Mutating a minibinder against a DUF4439 protein

The target is a DUF4439 domain-containing protein from Micrococcales, possibly just one domain of it. The site for the 89-residue minibinder lies on its helices. Every structure here is a computed model, and every outcome is a prediction rather than a measurement.

Target sequence: MHLPRYLAMLVDTERALADAYVAMSAGHRADADVTFTCASFARQATAHAAELAATVEDRYPSTGDGPDRLRPAPFTTTRTGAVGLLRDLAELHQLAVFAETTWELVEQVGYGLRDRELIAIASRRSTGLGVQVAWMRTRMKAEAAQALLVAT

Starting binder: MSDEEKDEEFREALRHFIRQLDEAAANKGDPALYDMYVRITRGSLEDLIDSTSDPEQRARLDEILDLVRQPGFDPEEAKRLIREVLADA

Modelled complex:
Amino acid sequence: MHLPRYLAMLVDTERALADAYVAMSAGHRADADVTFTCASFARQATAHAAELAATVEDRYPSTGDGPDRLRPAPFTTTRTGAVGLLRDLAELHQLAVFAETTWELVEQVGYGLRDRELIAIASRRSTGLGVQVAWMRTRMKAEAAQALLVAT
Amino acid sequence: MSDEEKDEEFREALRHFIRQLDEAAANKGDPALYDMYVRITRGSLEDLIDSTSDPEQRARLDEILDLVRQPGFDPEEAKRLIREVLADA
Repeated sequence: MHLPRYLAMLVDTERALADAYVAMSAGHRADADVTFTCASFARQATAHAAELAATVEDRYPSTGDGPDRLRPAPFTTTRTGAVGLLRDLAELHQLAVFAETTWELVEQVGYGLRDRELIAIASRRSTGLGVQVAWMRTRMKAEAAQALLVAT
Repeated sequence: MSDEEKDEEFREALRHFIRQLDEAAANKGDPALYDMYVRITRGSLEDLIDSTSDPEQRARLDEILDLVRQPGFDPEEAKRLIREVLADA
């Protein structure tokens, strides 16, 4: 069964999201909405990762590290300017969509196992990530003209 | 962080909430976007409440959060209450 390895990867993904949101908040200080919104998302992802790590390890213990090929790349630095913000949001959006989709897959597995706790966790997490994905998409659209037409 | 820097960050957070409620109101015709802005505002209010030690400010922020949680809340009323907190900060 590959489920414990996928759940371990998903915990790592939530931690990577938390780090990326911290980086976005710290690196894009000129954009107050990015600063405050990403700080809030970082707190949510940090809390989610801690809760998930405890629950997942108890119910679906994994032997050692998850598969390296499934680990998300770290998001550690931010770019500058309007184009830099647009590209950073795009990379963050990709990581968040990966997490959202993977939680949807875990929810389906939960139905197959009839594991109500796993279903509830996966459903709640994918719903919360859906809000974050929608915000990033909306914010990229709002930046597009400044980044692609005006910025030099 | 100095007390003045914390006070200014608190005021900037309140101004951000006002702008975010403006975005929600501007998108009333798009239920998905409206819901998105409202949910983000709730989360950000929860975070600010958690970091606020003054009992009077916490109580006022809790009232605003309770308002924003209600179905069909009035964004203009929420903004007015936030502006009152901002004026006293």

The binder's first helix lays Glu12, Ala13 and His16 against the target's Phe36. From its second helix, Met36, Arg39 and Ile40 cover a largely hydrophobic target patch around Val131 and Trp135, while Asp47 meets the target's Ser40 and Arg43. Each trial is compared with the parent sequence, the best design so far.

Trial 1. E23K with D50I ranks better, and both are carried forward. Neither old residue holds a steady contact, whereas Lys23 grazes the target's Asp33 and Ile50 its Arg43. Binder Ile40 meanwhile loses contact with target Val131. Charge attraction or nonpolar contact with arginine's long stem could explain the gain.

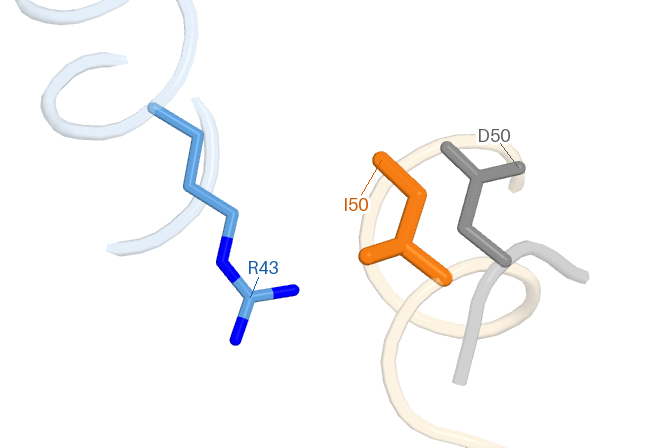
D50I beside target Arg43, with the old side chain gray, the new one orange and the target blue. Only one of the repeated predictions is pictured each time, with dashes for its possible hydrogen bonds; the text goes by what most predictions agree on, which may be fewer bonds.

Trial 2. A13I with D47W is predicted to be strongly deleterious, leaving no reliable binding pose. Tryptophan cannot keep Asp47's salt bridge to target Arg43, and isoleucine may crowd target Phe36 where Ala13 fits.

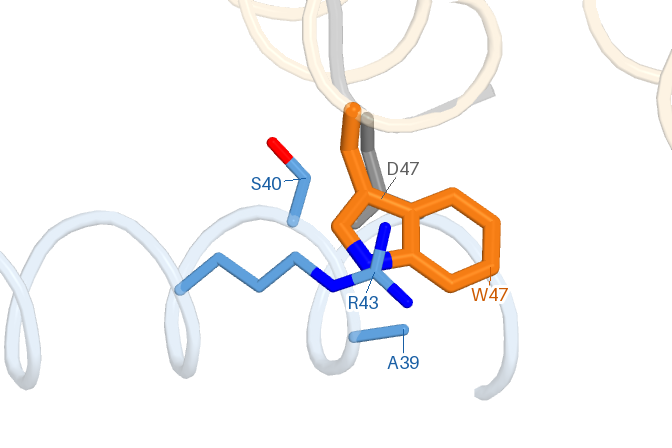
D47W overlaid on the parent pose, with target Ala39, Ser40 and Arg43.

Trial 3. D47L plus I50Q ranks far worse, and the binder cannot be placed with confidence. Leucine resembles aspartate in shape but lacks the charge to pair with target Arg43. Glutamine also replaces the light nonpolar contact there, so either mutation could contribute.

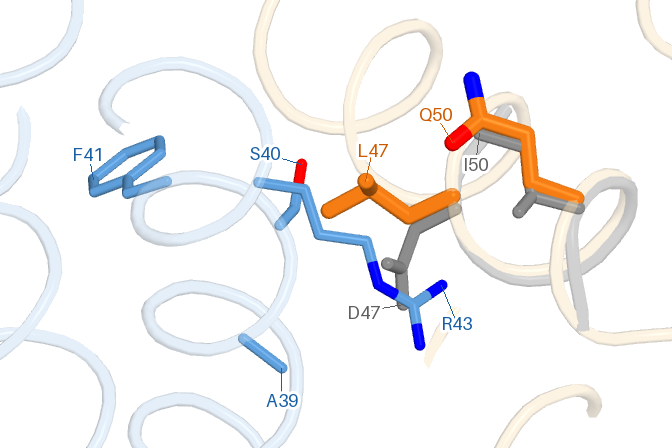
D47L and I50Q on the parent pose, with target Ala39, Ser40, Phe41 and Arg43.

Trial 4. Together, Q20L and I40G are predicted to be very harmful. No convincing complex forms. Gln20 has no steady target contact, but Ile40 nestles against the target's Thr37, Phe41 and Trp135. Glycine probably leaves a cavity and may loosen the helix.

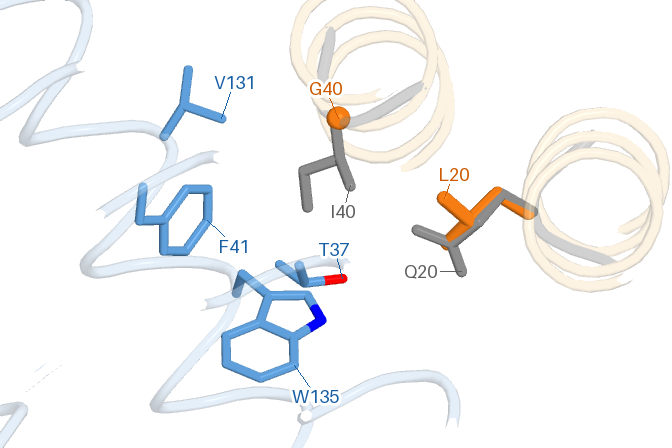
I40G and Q20L on the parent pose, with target Thr37, Phe41, Val131 and Trp135.

Trial 5. Combining K23N and M36I ranks far worse, with an uncertain pose. Lys23 only brushes target Asp33, while Met36 lies across the target's Ala134, Trp135 and Thr138. Shorter, branched isoleucine may be unable to follow that surface as flexible methionine does.

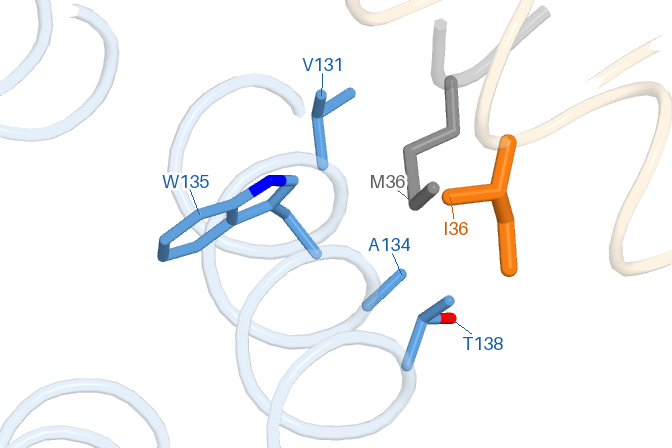
M36I with target Val131, Ala134, Trp135 and Thr138.

Trial 6. E9D with K23R ranks worse. Glu9 forms a salt bridge with target Arg29 and rests on Phe36, but Asp9 loses the bridge and hardly reaches the ring. Arg23 grazes target Asp33 just as lysine does, so the shortened acid seems the likelier cause.

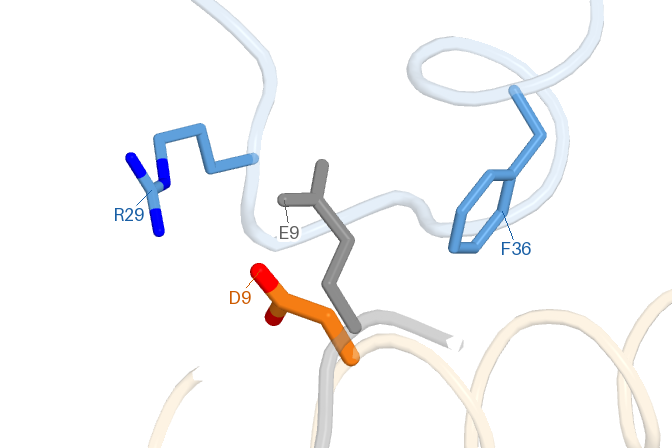
E9D with target Arg29 and Phe36.

Trial 7. E9D, now paired with A13V, is predicted to be highly deleterious. Val13 still meets target Phe36, but the pose shifts, Asp9 has no steady contact, and binder Ile40 regains target Val131. Extra bulk at position 13 may push the binder out of place.

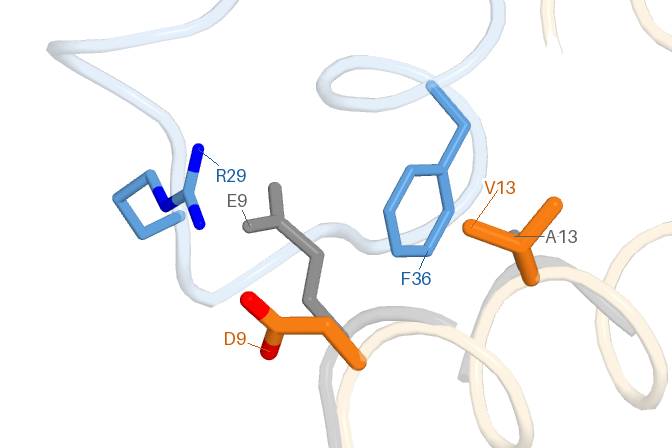
E9D and A13V with target Arg29 and Phe36.

Trial 8. G43Y and D47Y rank far worse, yielding no dependable pose. The backbone of binder Gly43 hydrogen-bonds to target Ser40, a close approach that probably leaves no room for a ring. Tyr47 also gives up the charge that pairs with target Arg43.

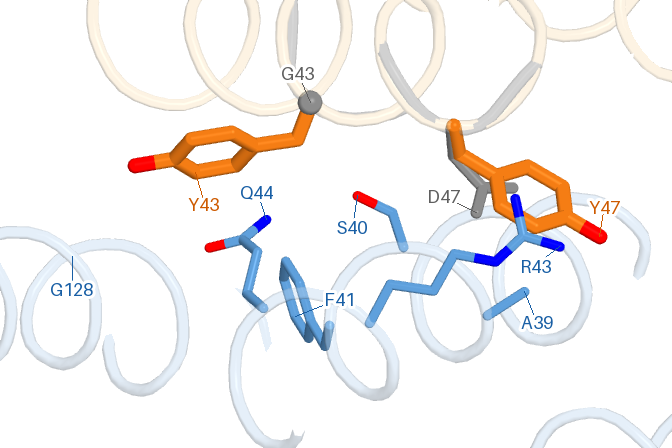
G43Y and D47Y on the parent pose, with target residues including Ser40, Phe41 and Arg43.

Trial 9. E12A with L45V is predicted to be beneficial, and both join the parent sequence. Ala12 keeps glutamate's contact with target Phe36, and a small, helix-friendly methyl group may suit the ring better than an acid. Neither leucine nor valine at position 45 steadily touches the target, so contacts cannot explain any effect there.

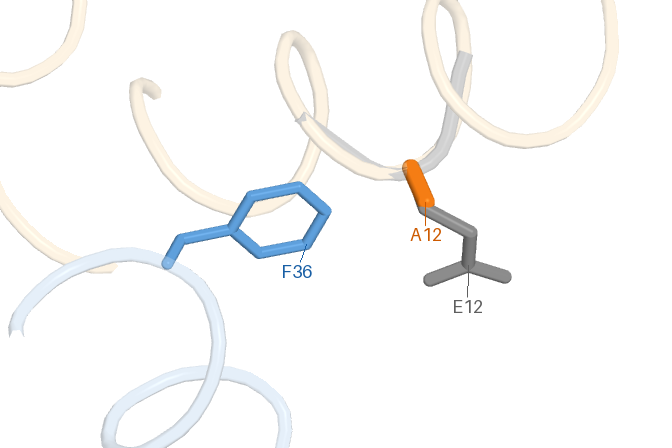
E12A with target Phe36.

Trial 10. H16R plus S44P ranks far worse, and the pose becomes unreliable. His16 sits against the target's Asp33 and Phe36, where longer arginine may fit poorly. Ser44 only skims target Phe36 and Ser40, but proline is likely to distort the binder's second helix.

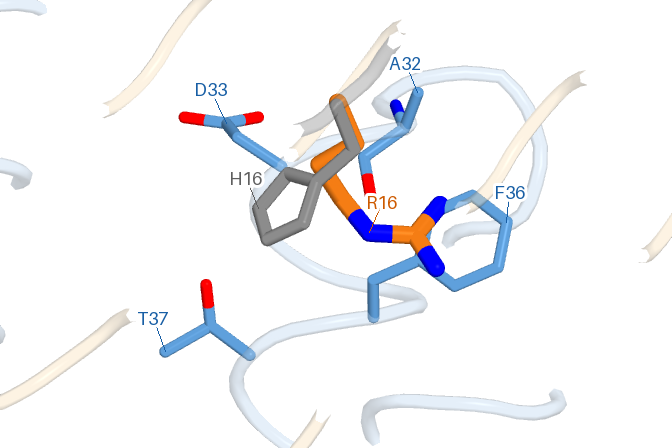
H16R on the parent pose, with target Ala32, Asp33, Phe36 and Thr37.

Trial 11. E9H and R39V are predicted to be helpful, and both are kept. In this parent sequence, Glu9 contacts target Phe36 without its earlier salt bridge, and histidine retains that contact. Val39 takes over arginine's contact with target Val131. Both mutations remove a charge beside a nonpolar target residue, a plausible benefit, though neither is tested alone.

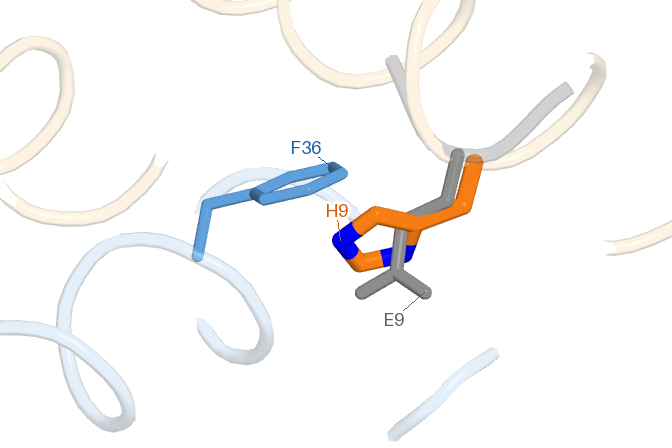
E9H with target Phe36.

Trial 12. H16V with D47N ranks far worse, with no trustworthy placement. Valine removes the ring that lies against target Asp33 and Phe36. Asparagine preserves aspartate's size but cannot form its salt bridge to target Arg43. Either loss might be enough.

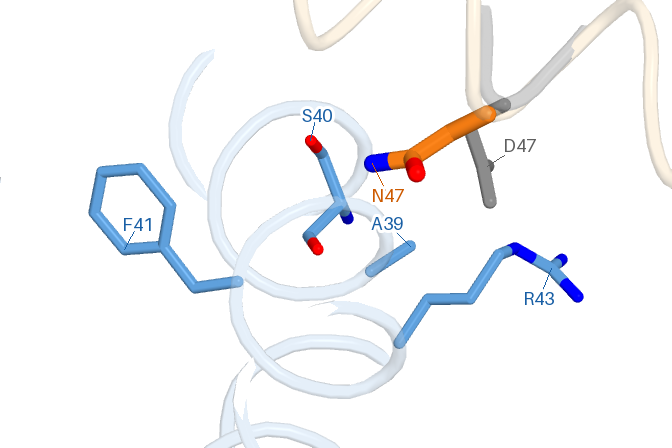
D47N on the parent pose, with target Ala39, Ser40, Phe41 and Arg43.

Trial 13. The pair H9F and S44A is predicted to be very harmful, leaving the pose unresolved. Phenylalanine could in principle replace His9 against target Phe36, and Ser44 only brushes the target's Phe36, Thr37 and Ser40. The contacts do not explain so large a drop.

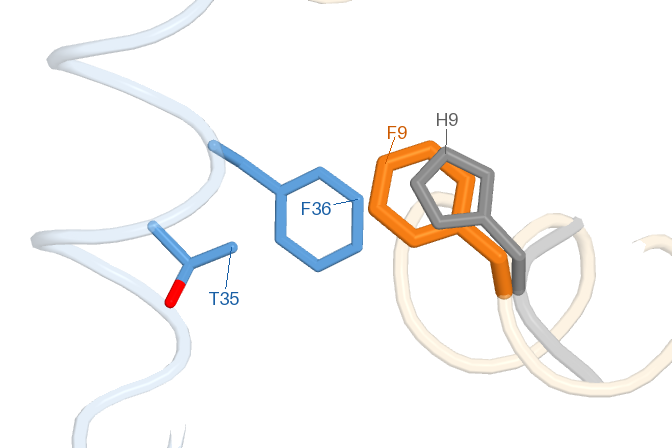
H9F on the parent pose, with target Thr35 and Phe36.

Trial 14. With I40Y and I50Q, the design ranks far worse and finds no reliable pose. Tyrosine may be too large for Ile40's space among target Thr37, Phe41 and Trp135. Ile50 by now rests against target Arg43, a contact that polar glutamine may not reproduce.

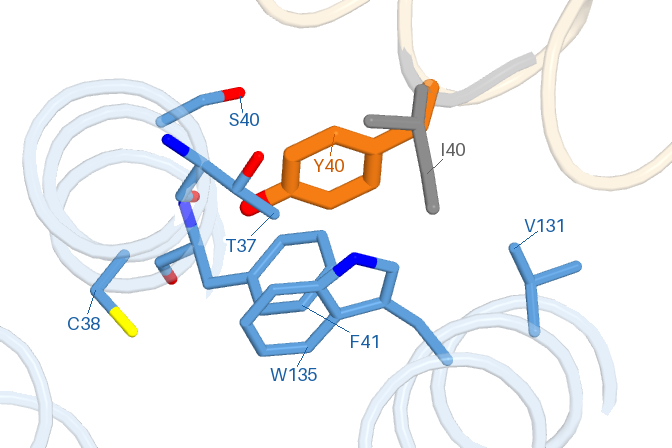
I40Y on the parent pose, with target residues including Thr37, Phe41 and Trp135.

Trial 15. M36F with I40Q is predicted to be strongly deleterious, and no clear pose emerges. Both original residues contact target Trp135. A rigid ring may fit poorly in methionine's place, while glutamine would bring a polar amide into mostly hydrophobic surroundings.

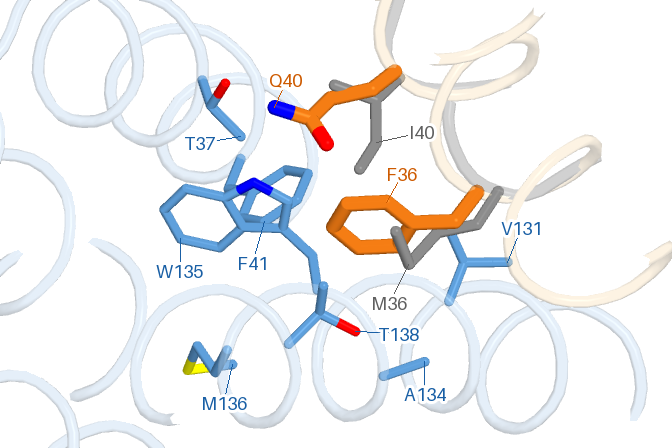
M36F and I40Q on the parent pose, with target residues including Phe41, Trp135 and Thr138.

The best design comes from trial 11 and ranks far better than the start, with a confidently predicted interface. It carries E9H, E12A, E23K, R39V, L45V and D50I.

Final binder: MSDEEKDEHFRAALRHFIRQLDKAAANKGDPALYDMYVVITRGSVEDLIISTSDPEQRARLDEILDLVRQPGFDPEEAKRLIREVLADA

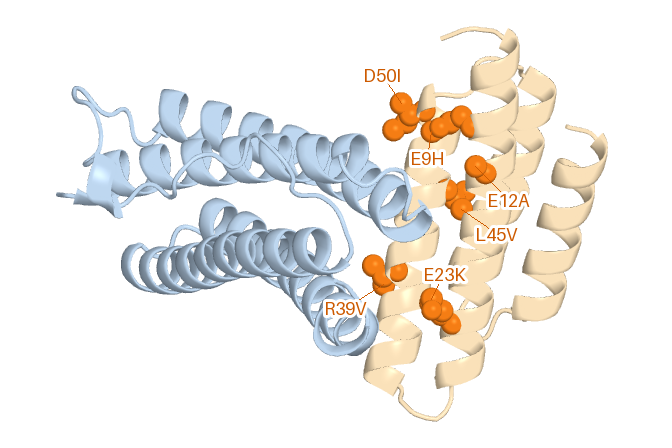
The final complex, with the target pale blue, the binder pale orange and the mutated side chains as orange spheres.

The predictions favor a binder that surrounds target Phe36 with histidines at positions 9 and 16 and small alanines at 12 and 13. Over the target's Val131 and Trp135 patch, they favor nonpolar side chains: flexible Met36, compact Val39 and branched Ile40. Binder Gly43 allows a close approach to target Ser40, while acidic Asp47 and nonpolar Ile50 engage target Arg43.

Because every mutation comes in a pair, these individual preferences remain inferences. The predictions argue against adding bulk at binder positions 13 or 43, removing the charge at 47, or replacing His16, Met36 or Ile40. They also disfavor the variants with aspartate or phenylalanine at 9, or proline or alanine at 44.